The target is a response regulatory domain-containing protein from Gammaproteobacteria.

Target sequence: MDLKNEKLILVVDDDVDTLEIAALLLSDIGYAVVTAADAQEALEHIDTYPGIDLLFTDLQMPGMLDGYGLISYLRSNGNNVPAILTSGLGRSPNGLPERTIFLSKPYTRGGLVQQIETFVGH

Starting nanobody binder, numbered sequentially rather than by an antibody scheme: EVQLVESGGGLVQPGGSLTLSCAASGSIISGDIVAWYRQAPGKKRELVAGINSRRITLYADSVKGRFTISRDNAKNSVYLQMNSLRAEDTAVYYCAVIDQERIWPGHWGQGTLVTVSS

This is the structural model for those sequences.
């Protein structure tokens, strides 16, 4: 059974326009999407939607946790959800958390799909 | 190469309605994401509404419940129905296509002015 179209992606970004476009793009590809504007809302969604298959988060976000911190917090609590960490800074942080890849901005639609398929669509 | 032409802007009183049209030529857009943006004087361009090829829609919070985006693939066109207009909706409205190679708008129309004023 192909579960690609039933996969749920949590998108986290404090830029509302970027967040909304990412949601339209991922939905167009066939994924279900839930969105969060910061790490706190993301954690609330993770508690609400136990079947989240991929976390797609911006690195630079205001609040108590940035994107790296959000992923690290999940790992330290035993949550191994695959994660894509994105940034416009051009370089990944040293020492990415487990099951995490870095995707520098700008990225293409095809590049994003390829990275997502590495984790959820094999 | 796709070309986009917006129309339907004009002067309208608060509480009024307008329908904006975005007609595409030079390429078929039925498979693309199409979005409406707006830019008020001195402000950055902001997303208003978007529609993807599966007809899934998204709206900025400021327009949710008042604006409706739709597409007519036979006419290669996208529409924005704007109801209950307010002074803060005054802006130049642009349609844009987000093409297969990127995740941001790559093709823009020239815009249509909407003025909401007594």
């Amino acid at each position: 059974m192909d579960l690609k179209n039933e996969k749920l992606i949590l998108v986290v970004d404090d830029d509302v326009d970027t967040l909304e476009i990412a949601a339209l793009l991922l939905s167009d590809i066939g994924y279900a999407v839930v969105t969060a504007a910061d790490a706190q809302e993301a954690l609330e969604h993770i508690d609400t939607y136990p079947g989240i298959d991929l976390l797609f988060t911006d690195l630079q976000m205001p609040g108590m946790l940035d994107g790296y911190g959000l992923i690290s917090y999940l790992r330290s609590n035993g949550n191994n959800v695959p994660a894509i960490l994105t940034s416009g800074l051009g370089r990944s942080p040293n020492g990415l958390p487990e099951r995490t890849i870095f995707l520098s901005k700008p990225y293409t639609r095809g590049g994003l799909v390829q990275q997502i398929e590495t984790f959820v669509g094999h | 190469e796709v070309q986009l032409v917006e129309s339907g802007g004009g002067l309208v009183q608060p509480g009024g309605s307008l329908t904006l049209s975005c007609a595409a030529s030079g390429s078929i857009i039925s498979g693309d994401i199409v979005a409406w943006y707006r830019q008020a004087p001195g402000k950055k361009r902001e997303l208003v509404a978007g529609i993807n090829s599966r007809r899934i829609t998204l709206y900025a919070d400021s327009v949710k419940g008042r604006f409706t985006i739709s597409r007519d693939n036979a006419k290669n066109s996208v529409y924005l129905q704007m109801n209950s207009l307010r002074a803060e909706d005054t802006a130049v409205y642009y349609c844009a296509v987000i093409d297969q190679e990127r995740i941001w708008p790559g093709h823009w129309g020239q815009g249509t002015l909407v003025t909401v004023s007594s």

All structures and binding effects described here are computed predictions, and none has been tested by experiment.

Q: The binder's S53 hydrogen-bonds to target D28 through both backbone and side chain, while its I103 rests against target L25, Y107, T108 and R109. What does S53D/I103L do?

A: Predicted affinity falls sharply, and the variant cannot be placed reliably on the target. An aspartate facing D28 probably brings charge repulsion, though I103L may contribute. The starting design remains the template, the best so far and the basis for the next variant.

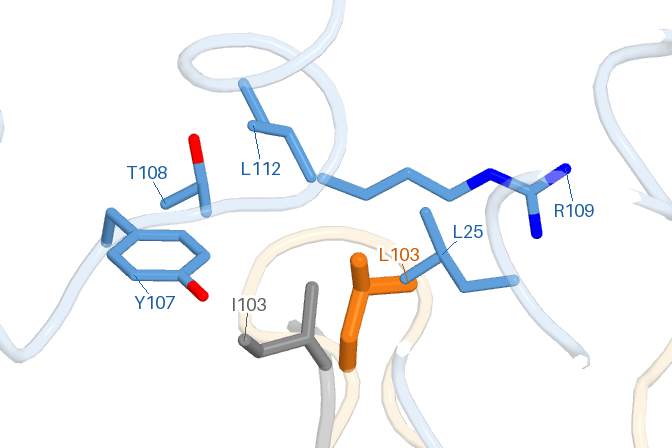
I103L overlaid on the template's pose, with the old side chain gray, the new one orange and target residues, including L25, Y107 and R109, blue. Throughout, dashed lines are the polar contacts of just the one model drawn; some don't hold up in repeat predictions, and the text doesn't count them.

Q: In the binder's CDR2 loop, N52 hydrogen-bonds to the target backbone at L24, and R54 does so at D28 and I29. How does N52K/R54K fare?

A: The predicted effect is strongly negative, with no dependable binding geometry. Lysine is longer than asparagine and lacks arginine's branched array of donors, so it may reproduce neither set of bonds.

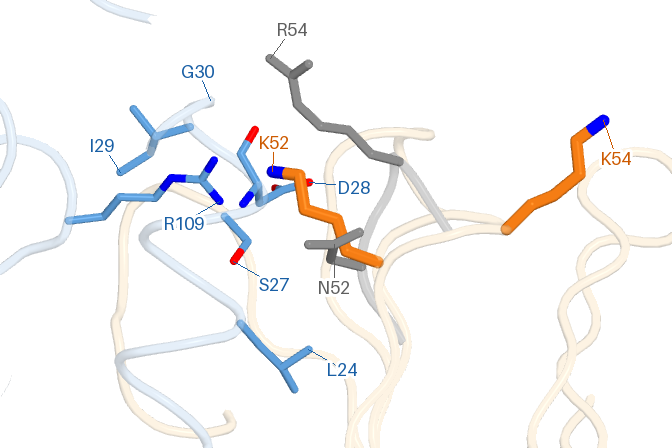
N52K/R54K overlaid on the template's pose near target L24, D28 and I29.

Q: In CDR3, Q100 only grazes target R109, and R102 has no lasting contact. What follows from Q100M/R102G?

A: Predicted affinity is about unchanged, and the template stays. M100 still grazes R109, and G102 brushes target Y107 and T108, suggesting that neither original side chain contributes much.

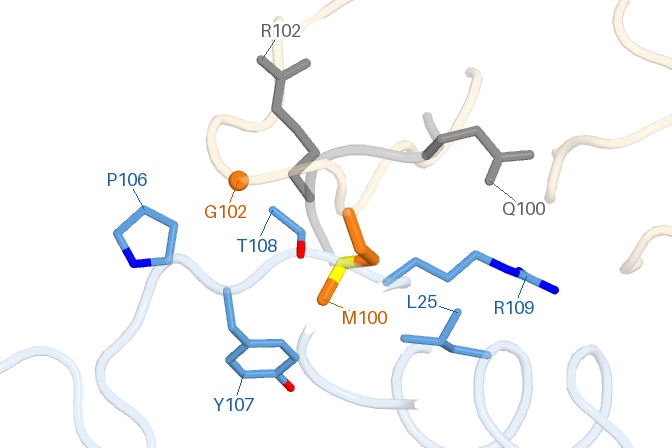
Q100M/R102G near target Y107, T108 and R109, with the template overlaid on the variant's pose.

Q: Binder I103 lies against target L25, Y107, T108 and R109, while its neighbor W104 just reaches target P106. What about I103M/W104Y?

A: Predicted affinity rises, and this variant becomes the template. M103 gives up T108 but adds target A22 and L112, whereas Y104 makes no stable contact. Binder R54 and E101 gain hydrogen bonds to target D28 and T108, respectively. Flexible, unbranched methionine plausibly reaches further into a hydrophobic patch, although the two substitutions are not separated.

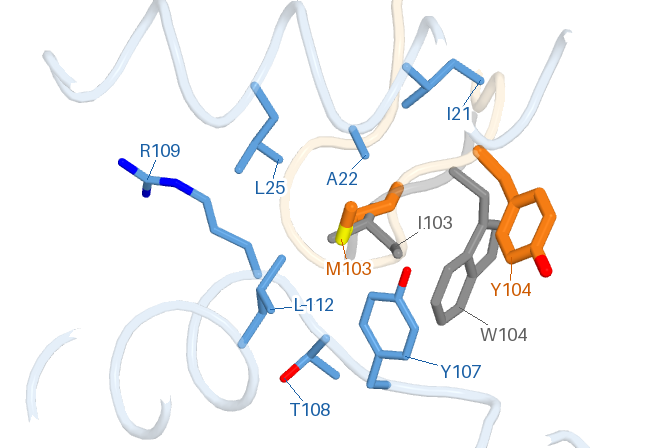
I103M/W104Y with target A22, L25, Y107 and L112.

Q: Binder N52 now hydrogen-bonds to target S27 as well as the L24 backbone, and binder T57 skims L24. What happens with N52S/T57N?

A: Predicted affinity falls steeply, and no convincing complex emerges. Serine may be too short to bridge asparagine's partners, but an effect of T57N cannot be excluded.

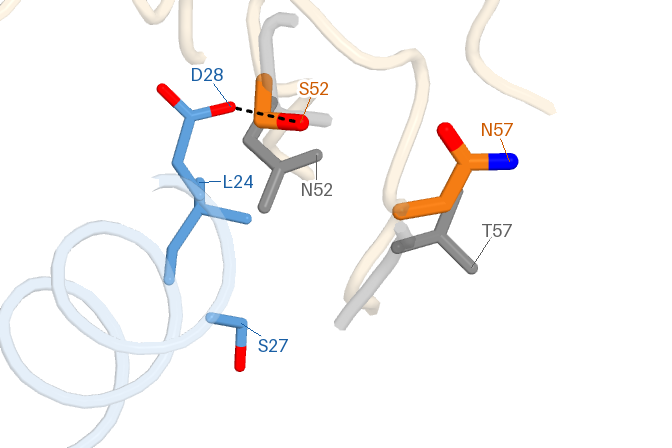
N52S/T57N with target L24, S27 and D28.

Q: The binder's I56 leans on target S27, and its M103 contacts target A22, L25, Y107, R109 and L112. What is the effect of I56T/M103I?

A: The predicted effect is negative and large. T56 still meets S27, but I103 misses A22 and L112. Binder N52 loses its hydrogen bond to S27, and R54 loses the one from its backbone to target D28. Shorter reach at 103 and less nonpolar surface at 56 could both matter.

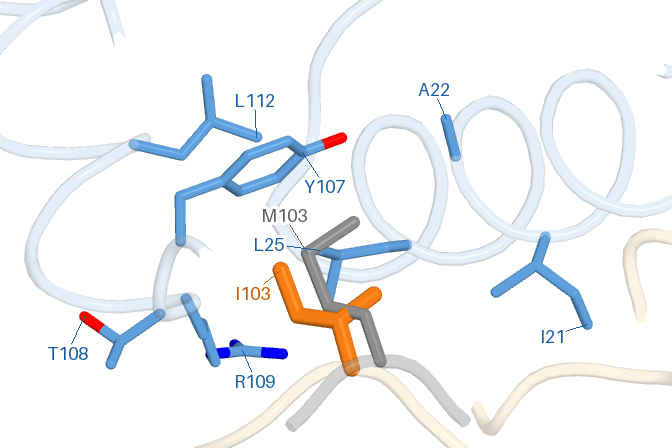
M103I with target A22, L25, Y107 and L112.

Q: Binder S53 hydrogen-bonds to target D28, and binder E101 to target T108 and the R109 backbone. How does S53Y/E101Q compare?

A: A large fall in predicted affinity follows, and the binding mode becomes uncertain. Tyrosine may be too bulky for serine's place beside D28, while the loss of charge at 101 could add to the cost.

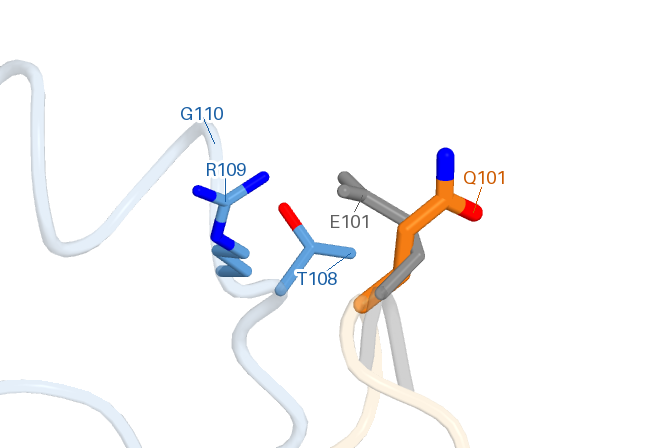
E101Q overlaid on the template's pose near target T108, R109 and G110.

Q: I33 in CDR1 sits against target L24 and L25, and I51 in CDR2 lightly contacts L24. What does I33F/I51W do?

A: Its predicted effect is strongly negative, leaving no trustworthy pose. The larger aromatic side chains may crowd the target helix or distort the binder itself.

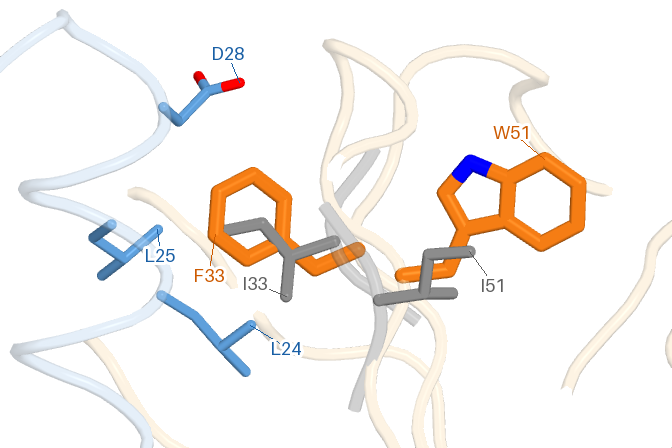
I33F/I51W with target L24, L25 and D28.

Q: With binder I56 against target S27 and M103 in the patch around target L25, what comes of I56V/M103I?

A: Predicted affinity falls. V56 keeps the S27 contact, but I103 retains only target L25 and Y107. The loss is smaller than with I56T/M103I, which suggests that nonpolar valine suits position 56 better than the similarly sized, polar threonine.

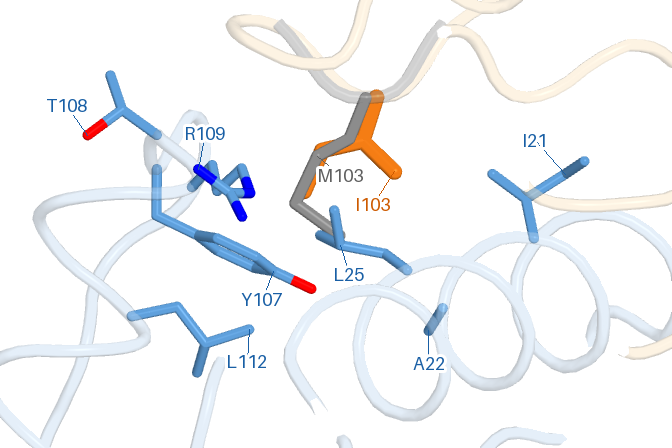
M103I beside target A22, L25, Y107 and R109.

Q: Binder R102 makes only glancing contact with target Y107. What happens with R102K?

A: The predicted effect is neutral, so the template is kept. Lysine preserves the charge and the faint contact, as might be expected at the edge of an interface.

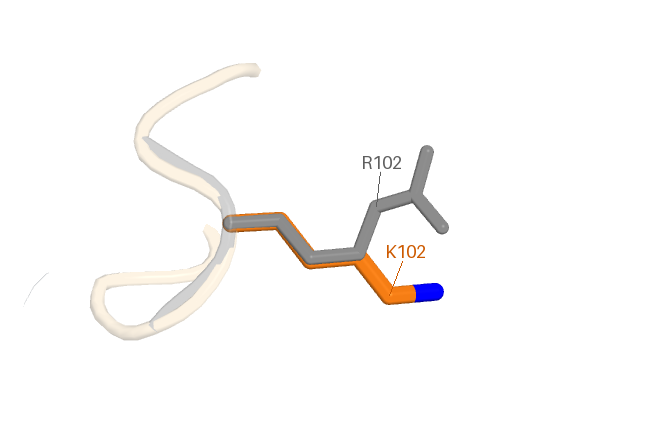
R102K, with no target residue near enough to be drawn.

Q: Binder Y104 has no persistent partner on the target. How does Y104R fare?

A: Predicted affinity holds roughly level, and the substitution is not adopted. R104 merely brushes target I21, apparently too lightly to matter.

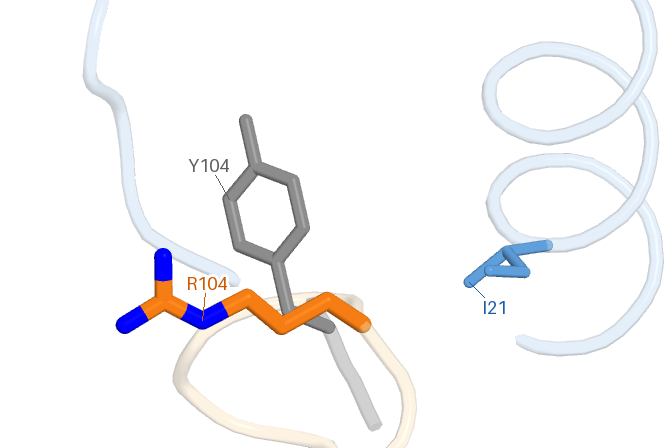
Y104R with target I21.

Q: The binder's Q100 skims target L25, D28 and R109, while its M103 spans the patch that includes target A22 and L112. What about Q100S/M103I?

A: The predicted effect is negative. S100 only grazes R109, I103 again holds just L25 and Y107, and binder E101 loses its hydrogen bond and packing with target T108. Each return to isoleucine has accompanied a loss, which points to methionine's reach, though a second substitution is always present.

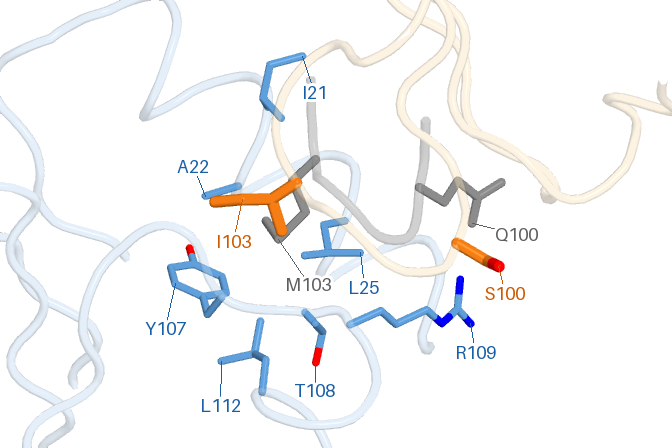
Q100S/M103I with target L25, Y107, T108 and R109.

Q: G50 and I51 in CDR2 both lie just within reach of target L24. What follows from G50A/I51L?

A: Predicted affinity falls a long way, and the modeled complex is unreliable. Such light contacts do not explain the loss. Perhaps position 50 has no room for a methyl group, or the pair shifts the start of the loop.

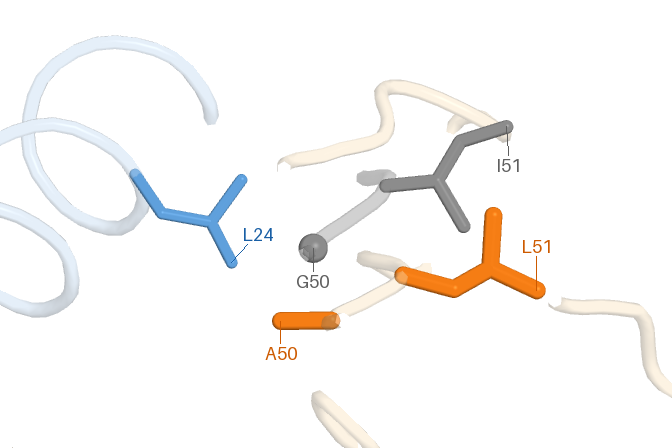
G50A/I51L with target L24.

Q: L58 in CDR2 rests on target E20, A23 and L24. What does L58T do?

A: The predicted effect is positive, and T58 joins the template. It keeps E20 and L24 but no longer reaches A23. No added contact explains the gain, although a smaller, polar side chain may be a better neighbor for the charged E20.

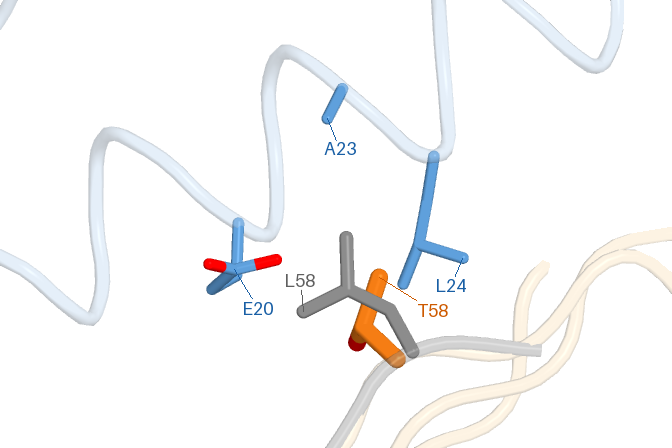
L58T with target E20, A23 and L24.

Q: Binder R102 grazes target Y107, and binder Y104 has no steady partner. How does R102D/Y104R compare?

A: Predicted affinity rises, and both substitutions enter the template. D102 settles against target P106, while R104 has no lasting contact. Binder Q100 takes over from E101 in bonding to the backbone of target R109, E101 releases target T108, and binder T58 gains a hydrogen bond to target E20. CDR3 seems to reseat itself. Y104R alone was neutral on the earlier template, so D102 or the combination is the likelier cause.

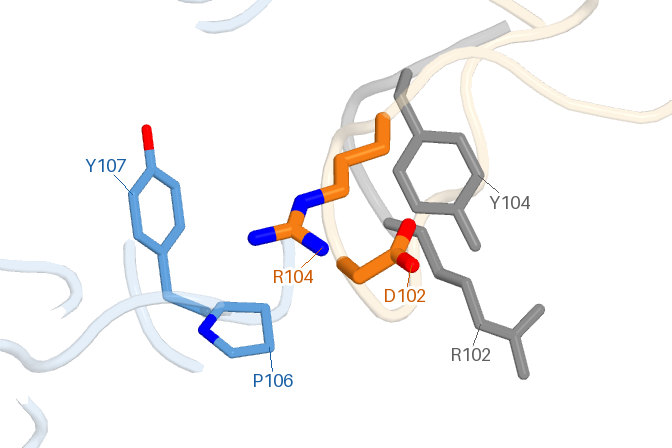
R102D/Y104R with target P106 and Y107.

Q: Binder I56 contacts target S27, and M103 now lies against target L25, Y107 and R109. What happens with I56H/M103A?

A: Here predicted affinity falls. H56 keeps its contact with S27 and adds a hydrogen bond, but A103 scarcely reaches target I21 and L25. The lost hydrophobic packing probably outweighs the new bond.

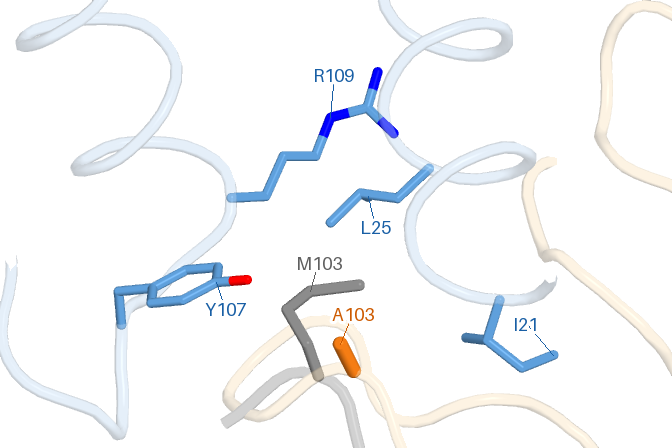
M103A with target I21, L25, Y107 and R109.

Q: Binder I33 is nestled against target L24, L25 and D28. What is the effect of I33L?

A: There is little change in predicted affinity, and I33 stays. Leucine meets the same residues, so either aliphatic shape appears to fit.

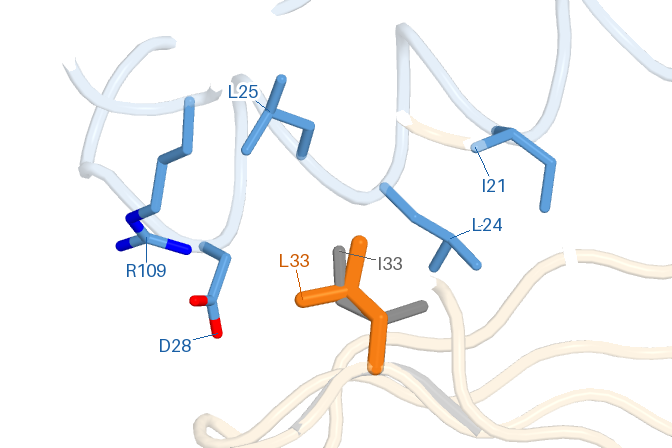
I33L with target L24, L25 and D28.

The best design overall carries L58T/R102D/I103M/W104R, and its predicted affinity is far above that of the start.

Final sequence: EVQLVESGGGLVQPGGSLTLSCAASGSIISGDIVAWYRQAPGKKRELVAGINSRRITTYADSVKGRFTISRDNAKNSVYLQMNSLRAEDTAVYYCAVIDQEDMRPGHWGQGTLVTVSS

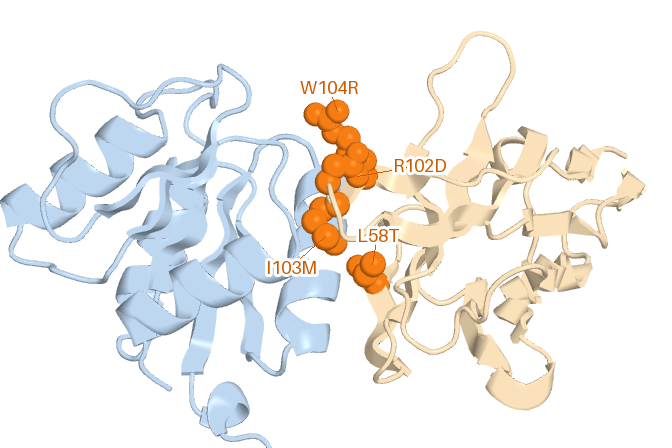
The whole final complex, with the target pale blue, the binder pale orange and the side chains that differ from the start as orange spheres.

The predictions favor a binder that covers the target helix from D17 to I29 and the neighboring P106 to R109 segment. CDR2 supplies the polar core: N52 bonds to target L24 and S27, small S53 to target D28, and R54 to the target backbone at D28 and I29. Aliphatic side chains at binder positions 33, 47, 56 and 98 pack along the helix, with framework L47 also bonding through its backbone to target D17. Threonine at 58 suits target E20.

In CDR3, the models favor a long, flexible hydrophobic residue at 103, with methionine resting on target L25, Y107 and R109. Binder positions 100, 102 and 104 are more tolerant, and D102 with R104 is the preferred pairing. Mostly on the evidence of paired substitutions, the predictions argue against acidic or bulky residues at 53, replacing N52 or R54, enlarging or reshaping G50 and I51, an aromatic at 33, threonine at 56 and shorter side chains at 103.